# Reading a minibinder interface on a DUF3606 protein

The starting design is an 80-residue minibinder that rests its first and third helices against a DUF3606 domain-containing protein from Acidobacteriota.

Target sequence: MNENTASEVDNDTGNIELLQKLKAQAFGNDNDKLALALGRPVEEIEAWLGGAEIDEDAQEKIHALATVRLNSGNQAAG

Starting design: ESELRRKIRAISRIQEAIQKHMKPEIRKLGIKDEKEVSRAIESFLSKLLKRNKNIKFTEEDIKDILAIIKVILAREIKKQ

Predicted structure:
């Protein structure tokens, strides 16, 4: 019960912050690379960064990618 | 259509295909062996990459595809 499963830490705000962090820290601020890694059109990436709602499938992929790229990067920034 | 857009669509279809087949089985069958799931992912991905030979996947592309799917499916295992 300490896992905060009720809110996922995000309420959309958390998802956009995580996406911004991924872009800046793992993908060199390159929306094309981010789109490639997520398997989503660049236009969707741009829309989400501009405030559009992030769908459930995208949220799952963003969190998974962050686990791999940001957790791995914690040790070395790479 | 640019090479980038073709790659993105191929990655999207690969991700969807693997998750569509494996998420329900993990949920229904209670699969708990992450190594078994990981080997299945790698085998499935290898076959899908062969079907997409027109598209040049870099080593980084492949690593990201695998990493995302493995994390997502490992979470499905943990939810049990």
């Amino acid at each position: 019960m300490n896992e905060n499963t009720a809110s996922e830490v995000d309420n959309d705000t958390g998802n956009i912050e995580l996406l911004q962090k991924l872009k800046a820290q793992a993908f060199g601020n390159d929306n094309d690379k981010l789109a490639l890694a997520l398997g989503r059109p660049v236009e969707e990436i741009e829309a989400w960064l501009g405030g559009a709602e992030i769908d459930e499938d995208a949220q799952e992929k963003i969190h998974a990618l962050a686990t791999v790229r940001l957790n791995s990067g914690n040790q070395a920034a790479g | 259509e640019s090479e980038l857009r073709r790659k993105i669509r191929a990655i999207s279809r690969i991700q969807e295909a693997i998750q569509k087949h494996m998420k329900p089985e993990i949920r229904k069958l209670g699969i708990k062996d992450e190594k078994e799931v990981s080997r299945a992912i790698e085998s499935f991905l290898s076959k899908l990459l062969k079907r997409n030979k027109n598209i040049k996947f870099t080593e980084e592309d492949i690593k990201d595809i695998l990493a995302i799917i493995k994390v997502i499916l490992a979470r499905e295992i943990k939810k049990q």

Binder helix 1 lies across target Leu36 and the loop at Gly39, while helix 3 follows the target helix that carries Lys61, Leu65 and Arg69. The structures and effects described here all come from computation, and none has been measured in an experiment. Swaps always refer to the binder, and each variant is compared with the baseline, the best design up to that point.

## 1. Q19N and E60R

Binder Gln19 grazes target Glu60 and Lys61, and the binder's own Glu60 forms a salt bridge with target Arg69. What is the likely effect of Q19N with E60R?

Result: Likely no real change in predicted binding, so the baseline stays. Asn19 has no steady contact, and the new arginine sits near the like charge of target Arg69. The original salt bridge appears dispensable.

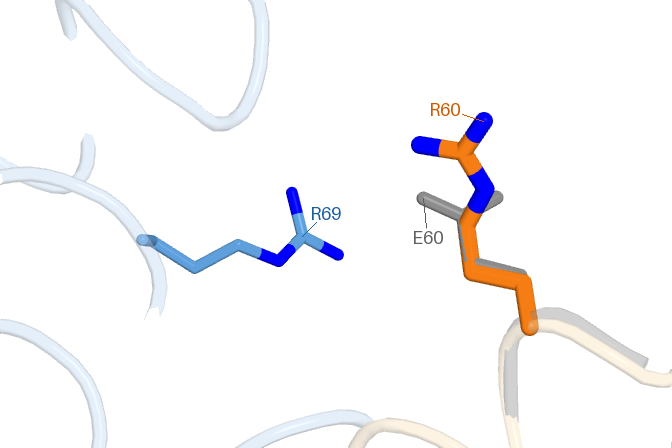
E60R beside target Arg69, with the old side chain gray, the new one orange and the target blue. Only one of the repeated predictions is pictured each time, with dashes for its possible hydrogen bonds; the text goes by what most predictions agree on, which may be fewer bonds.

## 2. S12E

Ser12, on binder helix 1, rests against target Gly39 and hydrogen-bonds to its backbone. Would S12E help or hurt the interaction?

Result: Neither, really, in the prediction, and the swap is dropped. The glutamate only brushes target Gly39 and Arg40, which suggests that the serine's hydrogen bond contributes little.

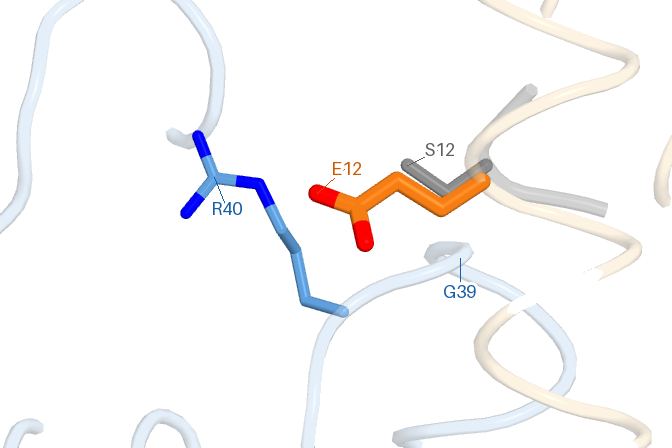
S12E near target Gly39 and Arg40.

## 3. S12T and Q15E

Binder Ser12 meets target Gly39, and one turn along, binder Gln15 hydrogen-bonds to target Lys61. Gain, loss or no change from S12T with Q15E?

Result: A predicted loss, so neither is kept. Thr12 preserves the backbone hydrogen bond, and Glu15 makes a salt bridge with target Lys61. These favorable-looking contacts do not explain the decline.

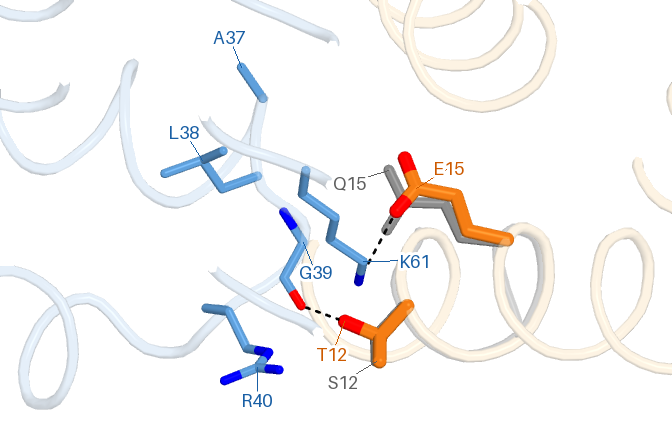
Q15E and S12T with target Ala37 through Arg40 and Lys61.

## 4. I8R and D64R

Binder Ile8 nestles among target Ala35, Leu36, Gly39 and Arg40. On helix 3, Asp64 touches target Ala37 and pairs with Arg69. Is I8R with D64R positive, negative or null for affinity?

Result: Strongly negative, the prediction says, and the baseline stands. The variant cannot be placed reliably on the target. Crowding at position 8 and repulsion from target Arg69 are plausible causes, but they cannot be separated.

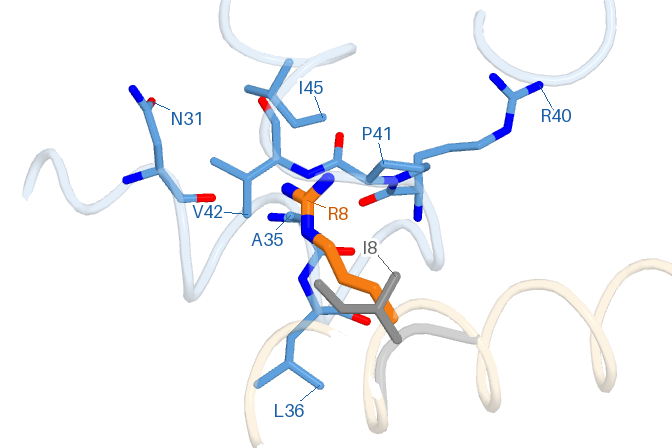
I8R laid onto the earlier pose, near target Ala35, Leu36 and Arg40.

## 5. K7A and I11E

On binder helix 1, Lys7 and Ile11 both lean on target Leu36, and Ile11 also reaches target Gly39. What is the likely effect of K7A with I11E?

Result: Likely a large loss in predicted binding, and both are discarded. Ala7 hardly reaches target Leu36, and binder Leu4 loses it too. Glu11 keeps the isoleucine's neighbors, so the cost may come from placing a charge against a leucine, from thinner packing, or both.

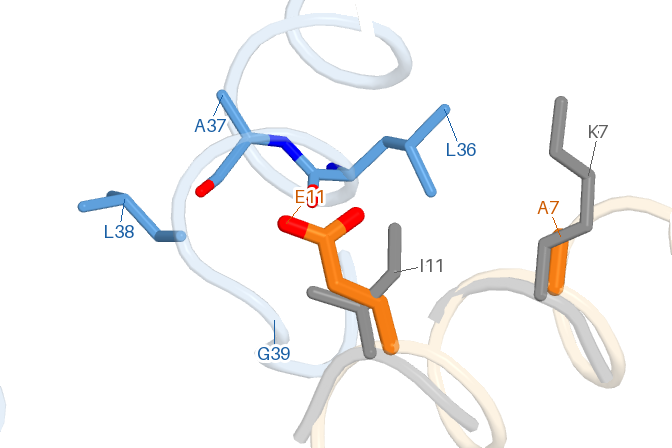
I11E and K7A against target Leu36 through Gly39.

## 6. L4F and I68D

Binder Leu4 touches target Asp32 and Leu36, while Ile68, on helix 3, sits against target Lys61 and Leu65. Would L4F with I68D help or hurt?

Result: They are predicted to hurt badly, and neither is retained. No dependable binding arrangement emerges. Aspartate is costly to remove from water and probably suits the isoleucine's site poorly, though the phenylalanine may contribute.

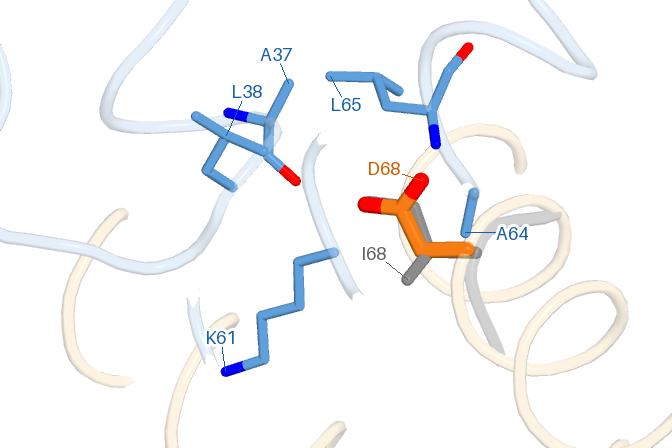
I68D laid onto the earlier pose, near target Leu38, Lys61 and Leu65.

## 7. R5Q and D64F

Binder Arg5 and Asp64 form salt bridges with target Glu43 and Arg69, respectively. Gain, loss or no change from R5Q with D64F?

Result: No change to speak of is predicted, so the baseline holds. Gln5 skims target Leu36, and Phe64 settles against target Lys61, Ala64 and Leu65. The binder shifts, trading several helix 1 contacts for others. The new contacts may offset the missing salt bridges.

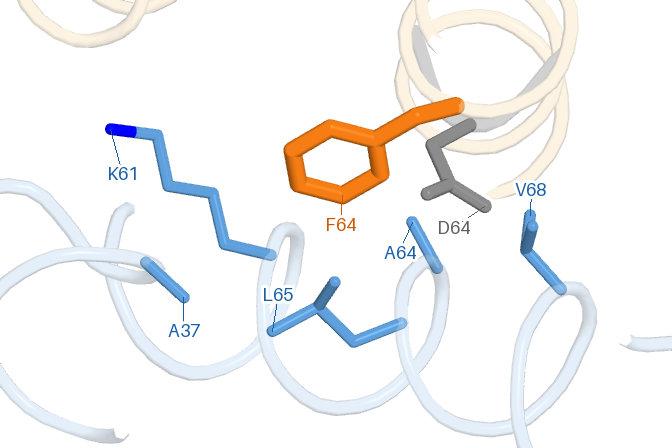
D64F near target Lys61, Ala64 and Leu65, with the old binder laid onto the new pose.

## 8. I68E

Binder Ile68 offers a nonpolar surface to target Lys61 and Leu65. How does I68E rate for affinity: positive, negative or null?

Result: Most likely negative, by a wide computed margin, so isoleucine stays. The glutamate pairs with target Lys61 and still touches Leu65, but the binder moves, and helix 1 gives up contacts with target Asp32, Ala35 and Leu36. A salt bridge apparently cannot replace hydrophobic packing here.

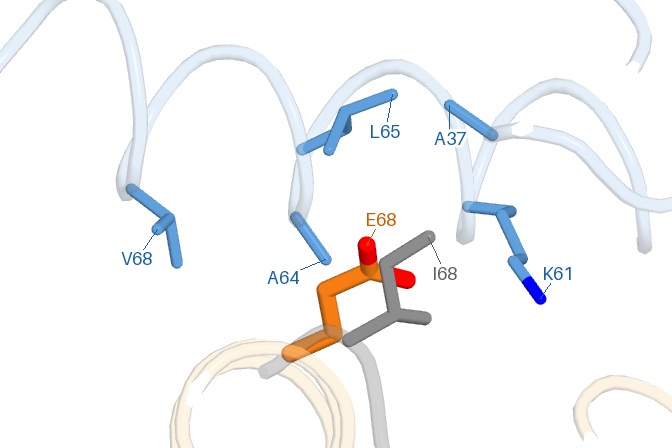
I68E among target Ala37, Lys61, Ala64 and Leu65.

## 9. A17T and V71T

Binder Ala17, on helix 1, has no steady target contact, and Val71, on helix 3, rests on target Ala64. What is the likely effect of A17T with V71T?

Result: Likely a gain in predicted binding, and both enter the baseline. Thr17 stays off the target, and Thr71 keeps the valine's contact. Elsewhere, binder Gln15 hydrogen-bonds to the backbone of target Leu38, and binder Glu60 and Asp64 add packing against target Arg69 and Leu65, respectively. Closer seating may explain the gain, but neither swap can claim it alone.

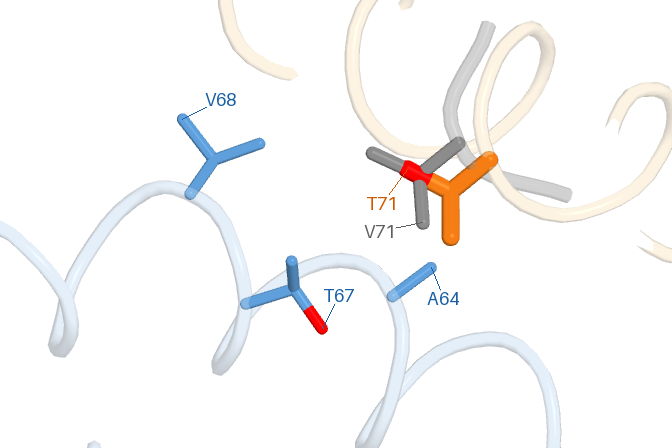
V71T beside target Ala64, Thr67 and Val68.

## 10. I11V

Binder Ile11 spans target Leu36 and Gly39. Would trimming it by one carbon, with I11V, help or hurt?

Result: Neither, according to the prediction, and the baseline is unchanged. Valine touches only target Gly39, so the reach to Leu36 seems optional at this position.

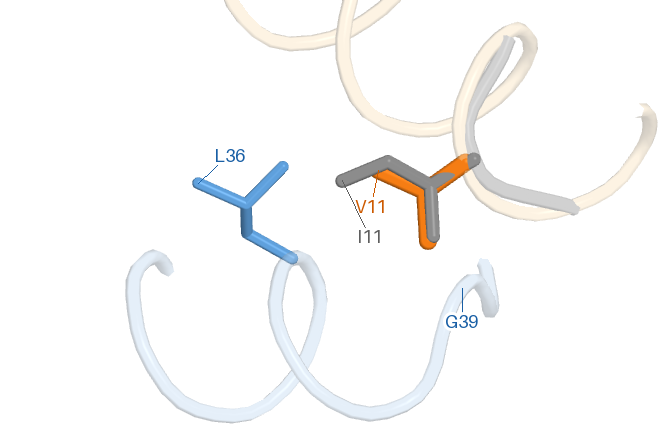
I11V next to target Leu36 and Gly39.

## 11. I8R and T71F

Binder Ile8 fits between target Leu36 and the following loop, while binder Thr71 meets target Ala64. Gain, loss or no change from I8R with T71F?

Result: A computed loss, and both are set aside. Arg8 hydrogen-bonds to the backbone of target Arg40, and Phe71 adds a contact with target His63. However, binder Arg5, Ile11 and Gln15 each lose an interaction, suggesting that the added bulk disturbs the surrounding fit.

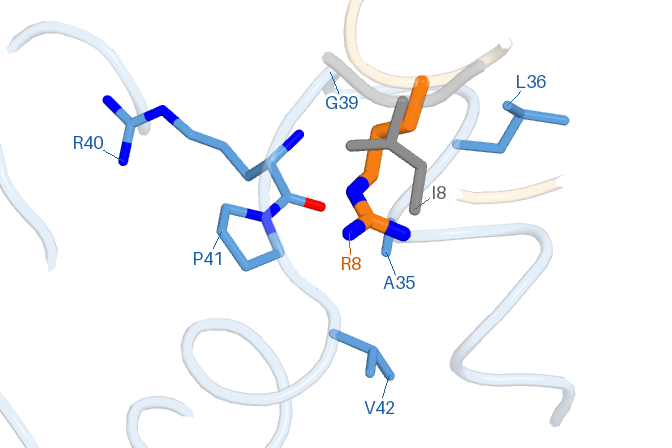
I8R with target Ala35, Leu36 and Gly39 through Val42.

## 12. D61W

Asp61, on binder helix 3, only just reaches target Leu36. Is D61W positive, negative or null for affinity?

Result: Most likely very negative, as modelled, so aspartate remains. Tryptophan does lie against target Leu36, but binder Gln15 loses its backbone hydrogen bond and binder Glu60 its packing against target Arg69. Both arrived with variant 9, so the large ring may undo that seating.

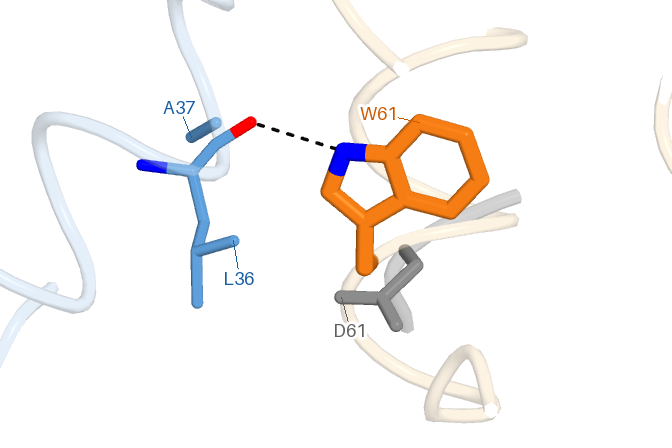
D61W beside target Leu36 and Ala37.

## 13. I11V and D64N

Binder Ile11 touches target Leu36 and Gly39, and binder Asp64 lies against target Ala37 and Leu65 while pairing with Arg69. What is the likely effect of I11V with D64N?

Result: Binding is predicted to improve, and this becomes the baseline. Val11 keeps only target Gly39. Asn64 exchanges the salt bridge for a hydrogen bond to target Arg69 and also reaches target Phe27. Since I11V alone changes little, D64N is the probable source, perhaps because a neutral amide tolerates these nonpolar neighbors better than a charge.

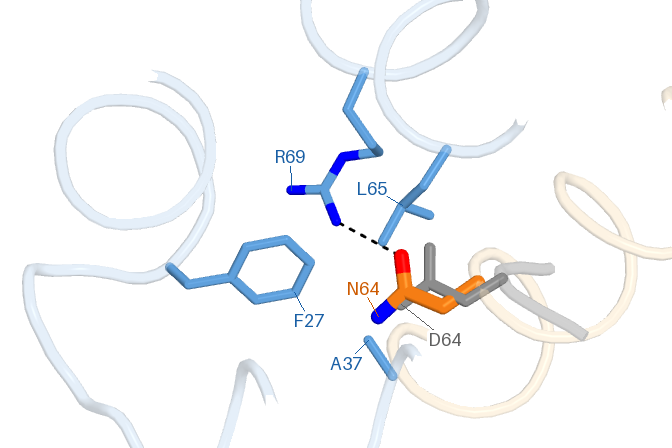
D64N among target Phe27, Ala37, Leu65 and Arg69.

## 14. I68E and I72E

Binder Ile68 now contacts target Leu38, Lys61 and Leu65, and Ile72, a turn further on, touches target Glu60. Would I68E with I72E help or hurt?

Result: They are expected to hurt severely and are rejected. The binder's position becomes uncertain. I68E is already damaging alone, and a second glutamate facing target Glu60 could add repulsion.

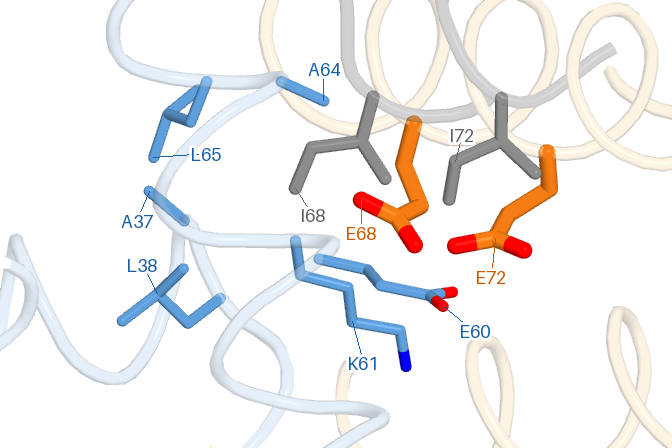
I68E and I72E with target Leu38, Glu60, Lys61 and Leu65.

## 15. K63D

Lys63, on binder helix 3, makes no lasting contact with the target. Gain, loss or no change from K63D?

Result: A predicted gain, and the swap joins the baseline. Asp63 grazes target Arg69, which loses its salt bridge to binder Glu60. Binder Gln15 moves its backbone hydrogen bond to target Ala37, and binder Thr71 picks up target Thr67. Replacing a positive charge with a negative one near the arginine may help even without a firm pairing.

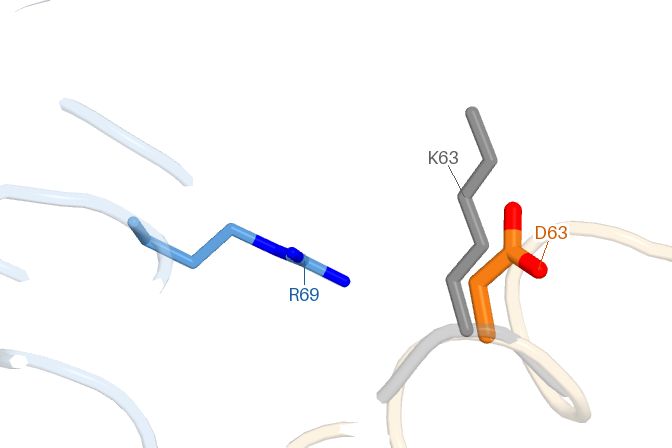
K63D near target Arg69.

## 16. K7N and K23Q

On helix 1, binder Lys7 lies along target Leu36, and binder Lys23 pairs with target Glu60. How does K7N with K23Q rate for affinity: positive, negative or null?

Result: Negative in the prediction, so both lysines stay. Asn7 scarcely meets the leucine, Gln23 has no steady partner, and binder Gln15 and Thr71 lose contacts as well. Either the shorter side chain at 7 or the missing charge at 23 could be responsible.

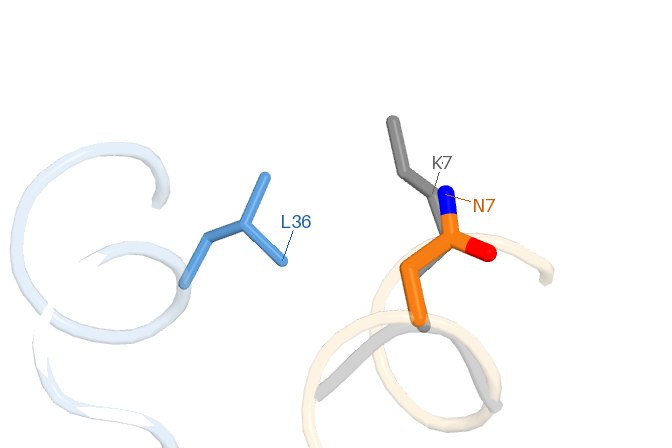
K7N beside target Leu36.

## 17. S12G and R75K

Binder Ser12 rests on target Gly39, and Arg75, on helix 3, hydrogen-bonds to target Thr67. What is the likely effect of S12G with R75K?

Result: Likely no real change in computed binding, and neither is adopted. Both new residues make only glancing contact, while binder Ile72 gains a contact with target Lys61. Neither original interaction seems essential.

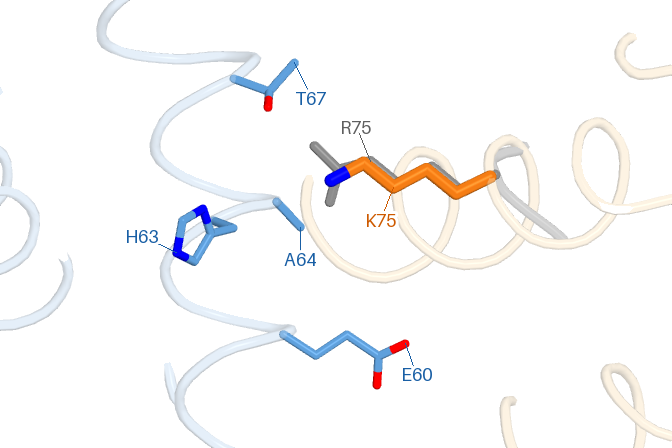
R75K near target Glu60, His63, Ala64 and Thr67.

## 18. S46A and K78R

Binder Ser46, on helix 2, and Lys78, on helix 3, both lack steady target contacts. Would S46A with K78R help or hurt?

Result: Neither, really, as modelled, so the baseline stays. The replacements also remain off the target, which probably explains why they matter so little.

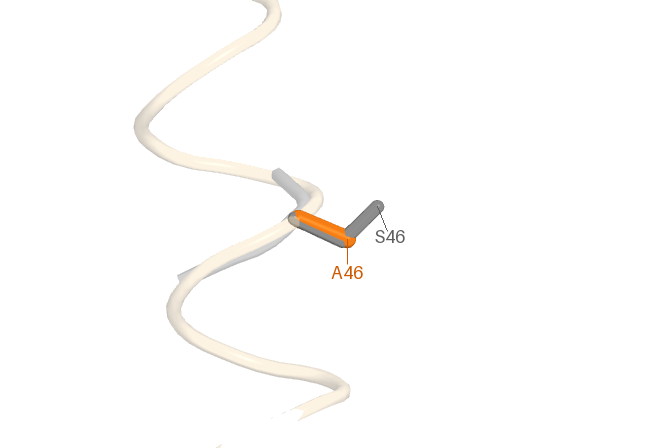
S46A, with no target residue close enough to draw.

## What the target favors

The best design is variant 15, which carries I11V, A17T, K63D, D64N and V71T. It is predicted to bind far better than the starting design, and its interface is modelled with confidence.

Final design: ESELRRKIRAVSRIQETIQKHMKPEIRKLGIKDEKEVSRAIESFLSKLLKRNKNIKFTEEDIDNILAIIKTILAREIKKQ

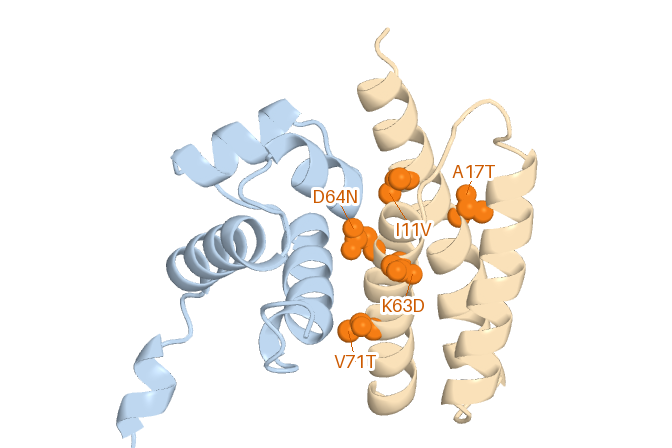
The final complex, with the target pale blue, the binder pale orange and the changed side chains as orange spheres.

On helix 3, the predictions favor a hydrophobic side chain at binder position 68, against target Leu38, Lys61 and Leu65. Around it they favor a neutral asparagine at 64 that hydrogen-bonds to target Arg69, and an acidic residue at 63. A compact threonine at 71 and isoleucine at 72 complete this face, though both positions were changed only in pairs.

On helix 1, the predictions favor branched nonpolar residues at 8 and 11, over the target's Leu36 to Gly39 stretch, and a glutamine at 15 linking the target backbone to target Lys61. They also favor keeping binder Lys7 against target Leu36 and binder Lys23 opposite target Glu60. Most of this evidence also comes from paired swaps. Binder positions 12, 19, 46, 60, 75 and 78 appear more tolerant.

The clearest things to avoid are a negative charge at binder position 68 and a bulky ring at 61, with arginine at 8 and glutamate at 11 also suspect. In these predictions, a new salt bridge or a larger side chain does not make up for disturbing the fit of the two helices.